Q: How does a binder grip a patch of loops, strands and helices where greasy side chains lie among polar and charged ones?

A: It has to cover the greasy parts while finding partners for any polar groups it buries. Here the target is a DUF4176 domain-containing protein from Lachnospiraceae, and the binder is a nanobody. All structures and binding outcomes are computed, not measured.

Q: These are the sequences, numbered straight along each chain with no antibody scheme.

Target: MNDNYLKLGSVFMQKTPNTMPLMVVGYLPVHPDTEEMYDYLVVLYPQGWISENSLLMIDHEEVGEVLFGGYFDEKTDEVMSKIQALE

Starting nanobody: QVQLVESGGGLVQAGGSLRLSCAASGSIPSVNVMGWYRQAPGKQRELVAAIFNGRIKFYADSVKGRFTISRDNAKNTVYLQMNSLKPGDTAVYYCNLQQMYDYRLKGYWGQGTQVTVSS

Predicted structure:
Amino acid sequence: MNDNYLKLGSVFMQKTPNTMPLMVVGYLPVHPDTEEMYDYLVVLYPQGWISENSLLMIDHEEVGEVLFGGYFDEKTDEVMSKIQALE
Amino acid sequence: QVQLVESGGGLVQAGGSLRLSCAASGSIPSVNVMGWYRQAPGKQRELVAAIFNGRIKFYADSVKGRFTISRDNAKNTVYLQMNSLKPGDTAVYYCNLQQMYDYRLKGYWGQGTQVTVSS
């Protein structure tokens, strides 16, 4: 397991080139049709959620450069521990 | 499943203008980002400008105030108006389309169009 899971509000680039950064808005999303689980629910930065098609699901392996690490406190630690225990 | 065709490149003197066009064809979803990247010899490809759903525009700092991105949604065509061109703008300009579908991004690239700005 990777101890460096991105925090909520983290902004990062994918390893492959694209036009905009992504922002973490959730964890362990499950695709409604395939039931596949991913690491992060993300949106395009800076526009965020514009429509139902704005939500993206990606795995930690796709995370490239991290531009901003998100807010952190002890509540974040509790969530991260529970997420890592499920993986 | 998406094809991008760039046009409008060429040779221009410093201070001049060019307008690039990129026509997208194929199965284009309504939610997408189109934009322009450029790559000079020996440098990495960099974002120049992007437009989301024909409305929200983003520019690299190096081109703000000189370049304007716009989109004709009916034609699925994006334009880059390049004014006050400098020799440092010399590069191959690539059109890009990012579609958001099924919780994933899928990107397409054009073949590029050369822009050369002489002093």

What is each round compared with?

A: The template, meaning the best design so far. Changes are always to the binder. The starting template has no reliably predicted position on the target.

Q: The first round is Y103H, in CDR3. Predicted gain, loss or no change?

A: Loss. Histidine offers a smaller, more polar ring than tyrosine, but neither version docks convincingly, so contacts cannot explain the difference.

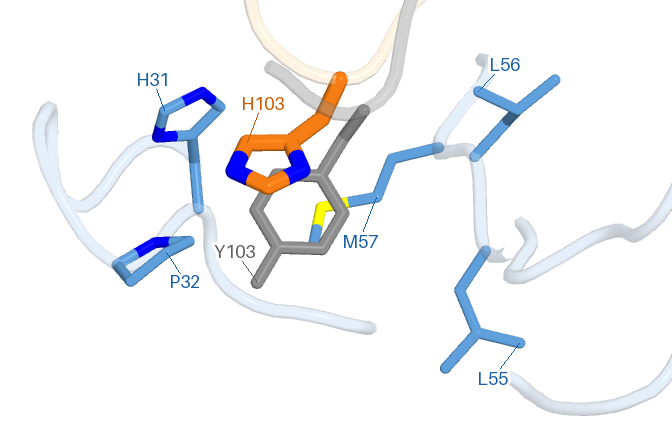
Y103H near target H31, P32, L55 and M57, with the old side chain gray, the new one orange and target residues blue. Dashes in these pictures mark polar contacts in a single prediction; the discussion ignores those that don't recur across predictions.

Q: Is the M100S variant, also in CDR3, predicted to be a poorer binder than the template?

A: Yes, a poorer binder. A long, greasy side chain becomes a short, polar one. Again there is no dependable complex to interpret, before or after.

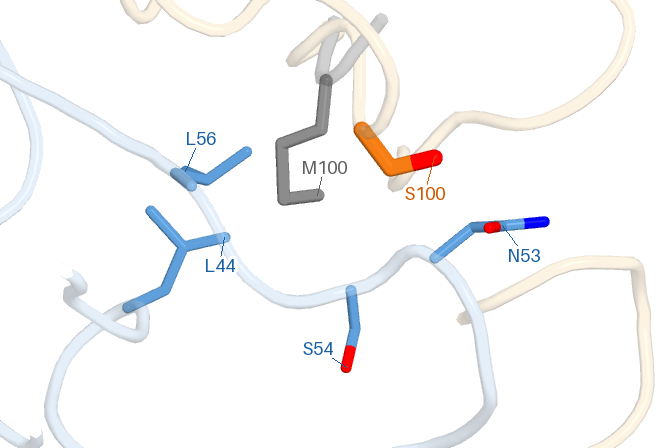
M100S with target L44, N53, S54 and L56.

Q: Does M100A with D102N weaken or strengthen predicted binding?

A: It strengthens it, and a credible complex appears. Binder A100 rests against target L56, and binder N102 hydrogen-bonds to target H31. A methyl group may fit better beside that leucine, and a neutral amide may be easier to bury than a carboxylate, but neither change is tested alone. Both enter the template.

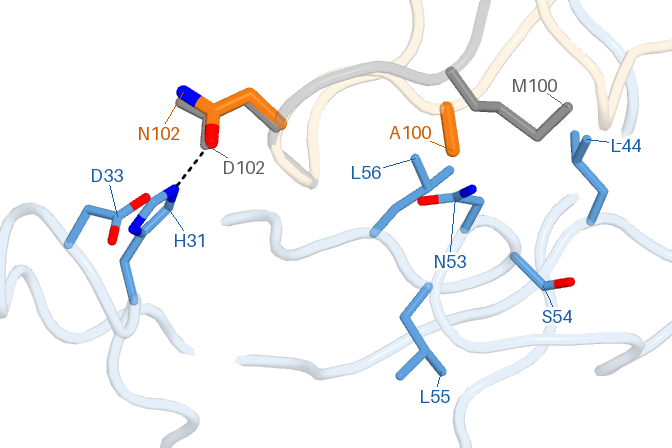
M100A and D102N with target H31, D33, L44 and L56.

Q: True or false: A50L with F52L, both in CDR2, is expected to favor binding.

A: False; it strongly disfavors it, and the placement becomes uncertain. In the template, both residues touch target M20, and binder F52 also covers target P46 and Q47. One leucine may crowd the methionine while the other lacks the ring's flat face.

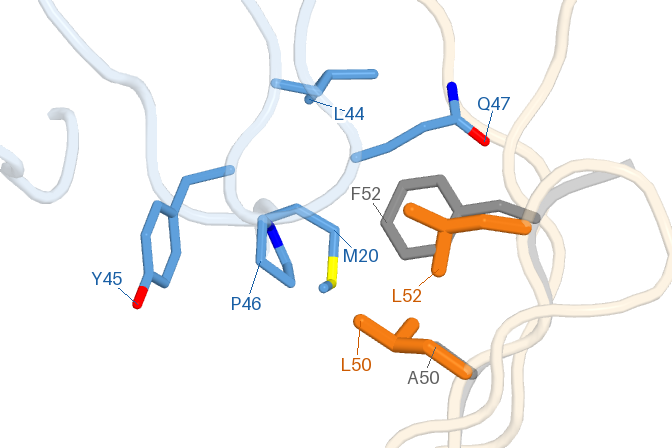
A50L and F52L laid onto the earlier design's pose, with target M20, P46 and Q47.

Q: Can you tell me whether S30D with L105D damages the modelled interface?

A: Yes, binding likely suffers badly, with no clear docking left. Binder S30, in CDR1, only grazes target N53, whereas L105, in CDR3, lies against target T19 and L56. Putting a charge into that greasy contact is a plausible cause, though S30D may contribute.

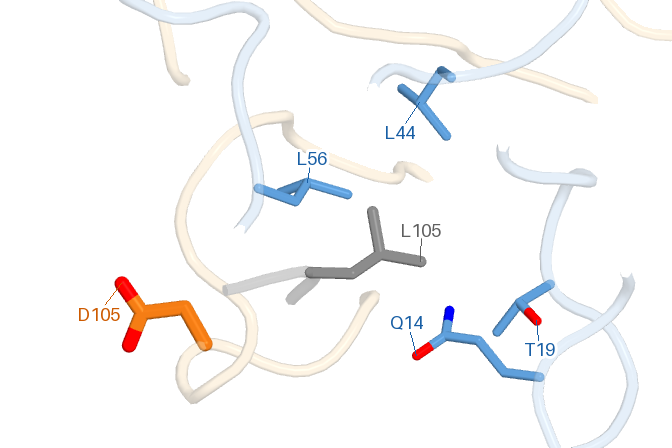
L105D laid onto the earlier design's pose, with target Q14, T19, L44 and L56.

Q: In the model, does Q98L with A100M, both in CDR3, tighten or loosen the complex?

A: It loosens it, leaving the arrangement in doubt. Binder Q98 hydrogen-bonds to the backbone of target N18 and M20, which a leucine side chain cannot do. Methionine also restores bulk where alanine meets target L56. This round cannot separate the two effects.

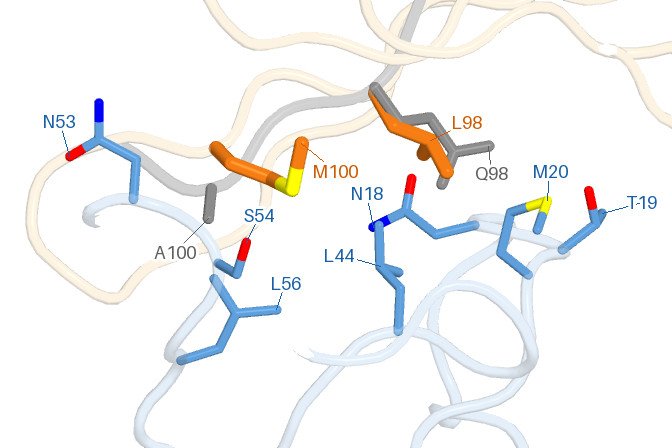
Q98L and A100M with target N18, T19, M20 and L56.

Q: Predicted gain, loss or no change from F52I?

A: Loss, and the variant has no settled position. Isoleucine is still hydrophobic, so greasiness alone seems insufficient. The phenyl ring probably spans target M20, P46 and Q47 in a way a branched side chain cannot.

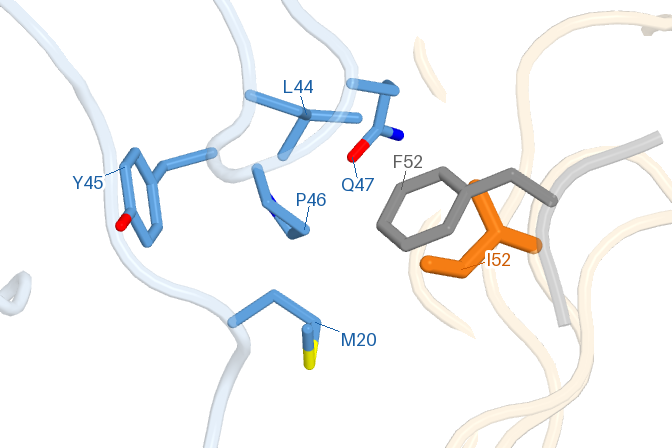
F52I with target M20, P46 and Q47.

Q: Is the variant with N102P and L105P expected to be a poorer binder?

A: Yes, far poorer, with no trustworthy complex. Proline cannot replace the hydrogen bond from binder N102 to target H31, and has less reach than leucine toward target T19 and L56. The prolines may also distort CDR3's backbone.

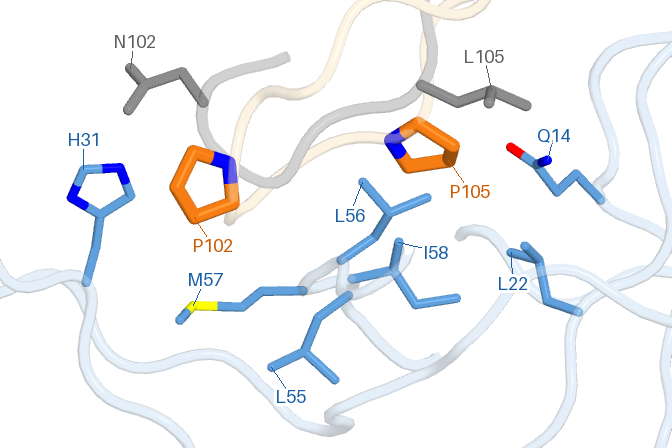
N102P and L105P with target H31, L55, L56 and M57.

Q: Does R104K, in CDR3, weaken or strengthen modelled binding?

A: It weakens it greatly, and the docking becomes unreliable. Binder R104 forms a salt bridge with target E62 and a hydrogen bond to the backbone of target M57. Lysine keeps the charge, but arginine's broad guanidinium group may hold both partners more securely.

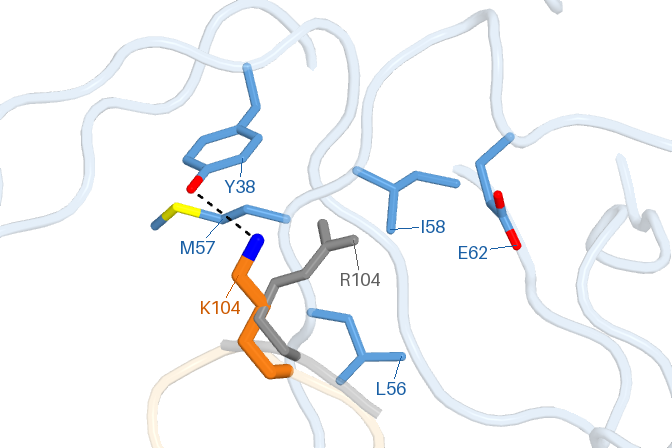
R104K with target Y38, M57 and E62.

Q: True or false: F58W with N102S would favor predicted binding.

A: False; it disfavors it, and no firm placement emerges. Binder F58, in CDR2, has no lasting contact with the target, while N102 bonds to target H31. Serine may be too short for that bond, or tryptophan too bulky for its surroundings.

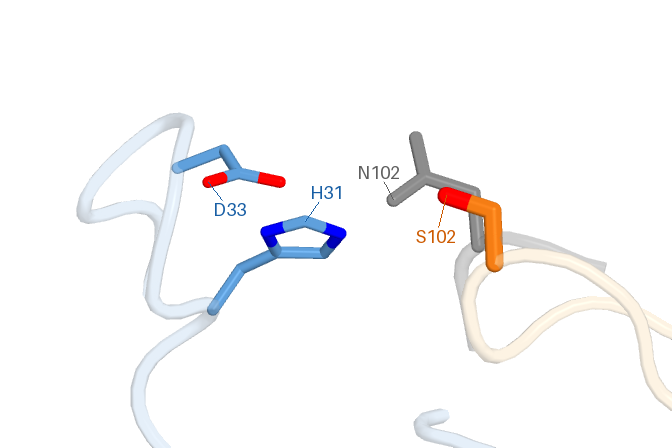
N102S with target H31 and D33.

Q: Does A50N damage the predicted interface?

A: Yes, binding likely suffers, and the complex is poorly defined. Binder A50 sits against target M20. Asparagine brings a larger, polar group to that greasy contact; together with the earlier round containing A50L, this hints at limited room.

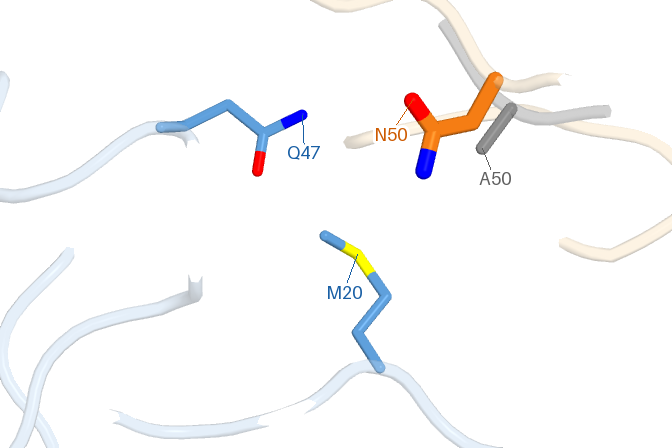
A50N with target M20 and Q47.

Q: In the model, does Q98L alone tighten or loosen the complex?

A: It tightens it and joins the template. The glutamine's bonds to the backbone of target N18 and M20 give way to hydrophobic contact with target P17 and M20. Neighbors adjust too: binder Y37 moves its contact and hydrogen bond from target N18 to T19, binder N96 meets T19, and binder R45 leaves N18. Covering the proline and methionine seems worth more than the old bonds. This also points to A100M as the liability in the earlier pair.

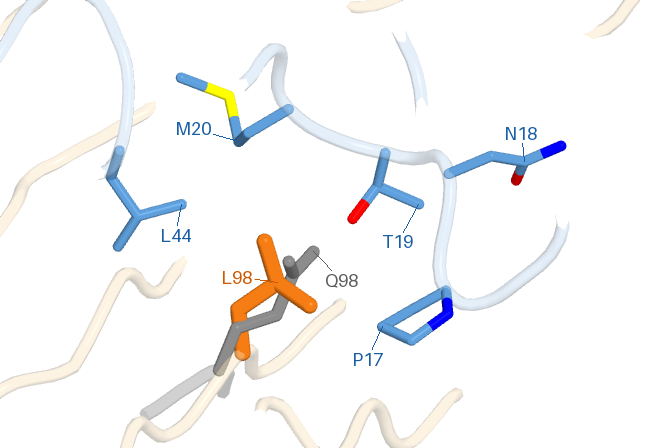
Q98L with target P17, N18, T19 and M20.

Q: With L98 in place, is R104K a predicted gain, loss or no change?

A: A large loss. The arginine still links target E62 and the M57 backbone, and with lysine the nanobody again has no definite position. The leucine evidently does not compensate.

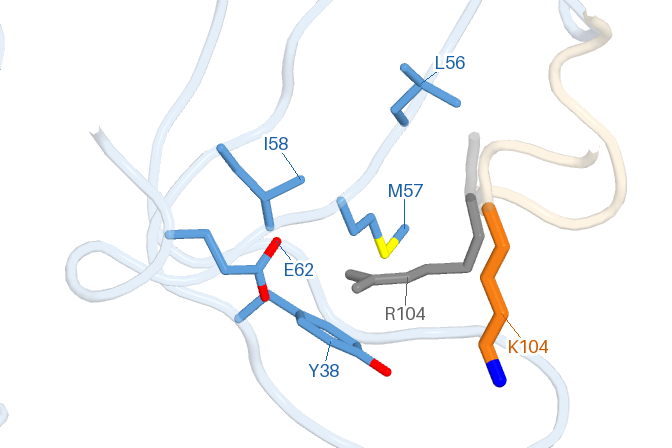
R104K with target Y38, M57, I58 and E62.

Q: Is the variant with Y103I and R104K modelled as a poorer binder?

A: Yes, much poorer, and it cannot be placed reliably. Binder Y103 nestles among target H31, P32, L55 and M57, and its backbone hydrogen-bonds with that of M57. Isoleucine would cover less surface, but R104K alone already causes a large loss, so the cost of Y103I is unknown.

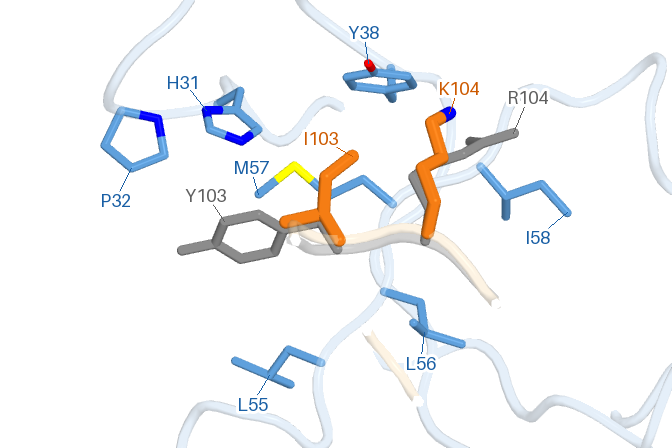
Y103I and R104K with target H31, P32, Y38, L55 and M57.

Q: Does K57P, in CDR2, weaken or strengthen predicted binding?

A: It strengthens it and is carried forward. Neither lysine nor proline keeps in touch with the target, so contacts do not explain the gain. Proline might stiffen the neighboring loop in a useful shape.

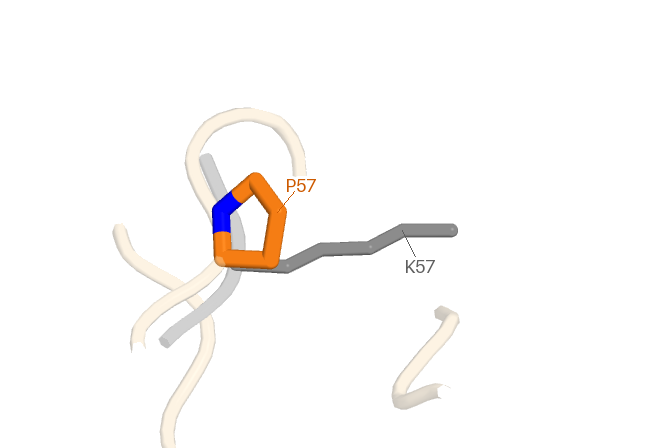
K57P, with no target residue close enough to be drawn.

Q: True or false: R104I with L105F is expected to favor binding.

A: False; it heavily disfavors it, and the docking is doubtful. Isoleucine can form neither of the arginine's polar links to target E62 and M57. Binder L105 now sits among target P17, L22, L44 and L56, where phenylalanine may be too large. Either change could be responsible.

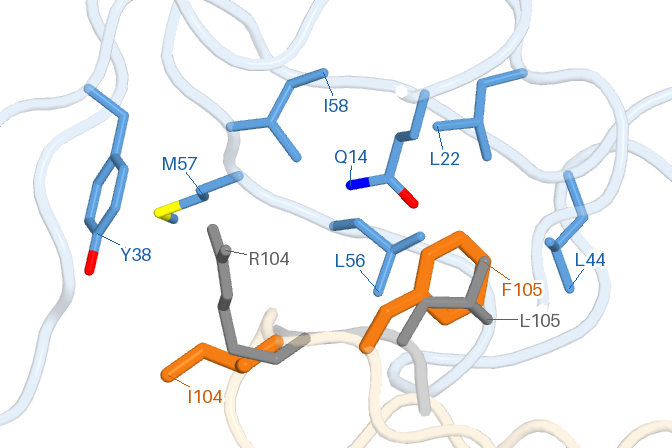
R104I and L105F with target L22, Y38, L44, L56 and M57.

Q: Can you tell me whether Q99N with N102D damages the modelled interface?

A: Yes, binding likely suffers severely, and no convincing complex remains. Binder Q99, in CDR3, makes no persistent target contact, while N102 bonds to target H31. Restoring the aspartate's charge there may be costly, although shortening Q99 could disturb the loop.

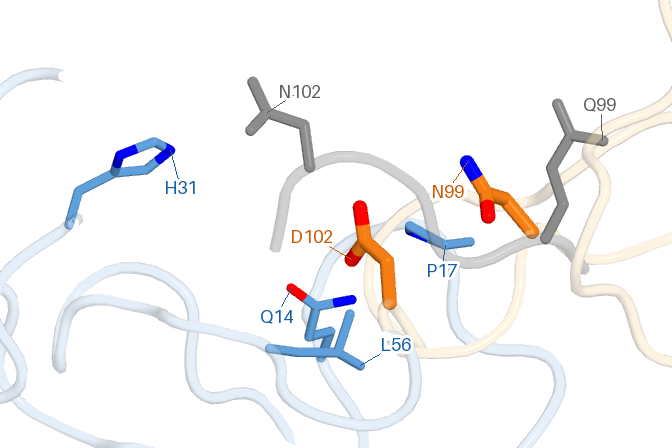
Q99N and N102D laid onto the earlier design's pose, with target Q14, P17, H31 and L56.

Q: In the model, does I56L with F58V, both in CDR2, tighten or loosen the complex?

A: It tightens it, and both enter the template. Neither original residue holds a contact with the target. Now binder L56 leans on target Q47, and binder V58 just brushes target P46. The reshaped pair may let CDR2 settle against this loop, though their separate shares are unknown.

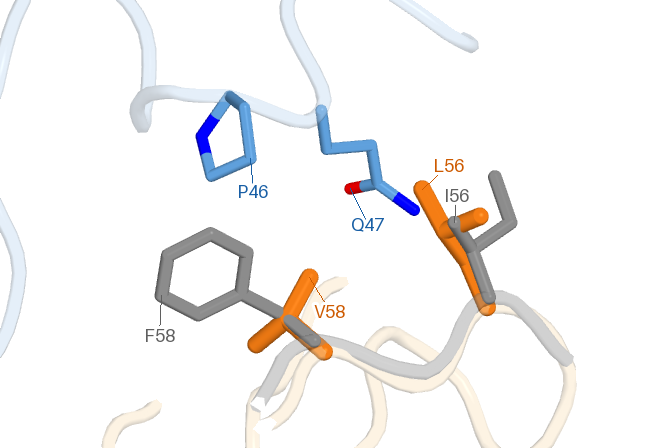
I56L and F58V with target P46 and Q47.

Q: Predicted gain, loss or no change from R104K with G107A, both in CDR3?

A: Loss, though this time the complex stays defined. Binder K104 keeps the links to target E62 and the M57 backbone, and touches target Y38. Binder A107 presses on target P17, which glycine only skims. Binder A50, L98 and A100 gain contacts with target M20, T19 and L56 respectively. In CDR1, however, binder S30 loses its hydrogen bond to target N53, and binder V31 leaves target I50 and S54. So lysine can reach arginine's partners, but the pair of changes may shift the nanobody at CDR1's expense.

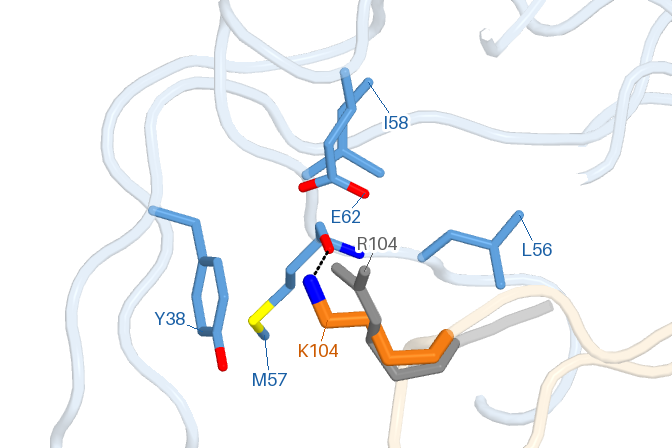
R104K with target Y38, M57 and E62.

Q: Which design is best overall?

A: The template carrying I56L, K57P, F58V, Q98L, M100A and D102N. Its predicted binding is far better than the starting nanobody's, with moderate confidence in the interface.

Final nanobody: QVQLVESGGGLVQAGGSLRLSCAASGSIPSVNVMGWYRQAPGKQRELVAAIFNGRLPVYADSVKGRFTISRDNAKNTVYLQMNSLKPGDTAVYYCNLLQAYNYRLKGYWGQGTQVTVSS

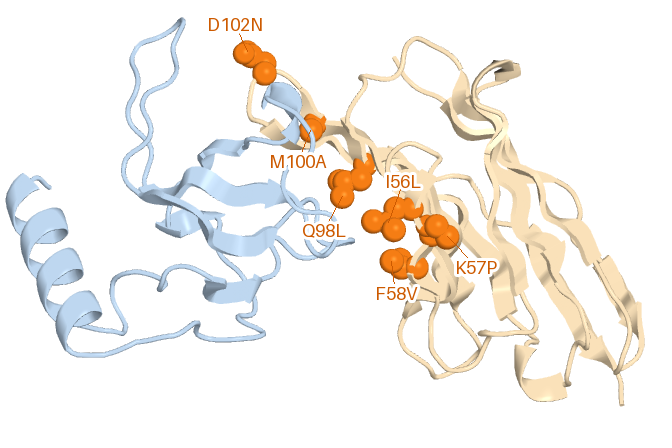
The whole final complex, with the target pale blue, the binder pale orange and side chains that differ from the start as orange spheres.

Q: What does this target want from a binder?

A: The predictions favor an interface carried mainly by CDR3. Binder L98 covers target P17 and M20, and L105 fills the greasy patch of target P17, L22, L44 and L56. Binder N102 offers a neutral amide to target H31, while Y103 lays its ring beside it and pairs backbones with target M57. Position 104 favors arginine, bridging target E62 and the M57 backbone, and position 100 appears to suit alanine.

Around that core, they favor a small A50 and an aromatic F52 by target M20, with L56, P57 and V58 completing CDR2. Binder S30 and V31 hold the region around target N53, V33 touches target M20, and binder Y37, N96 and W109 surround target T19.

They disfavor lysine at binder 104, losing the ring at 52, asparagine at 50 and probably methionine at 100. Acidic residues or prolines at 102 and 105 also look risky, though that evidence comes from paired changes.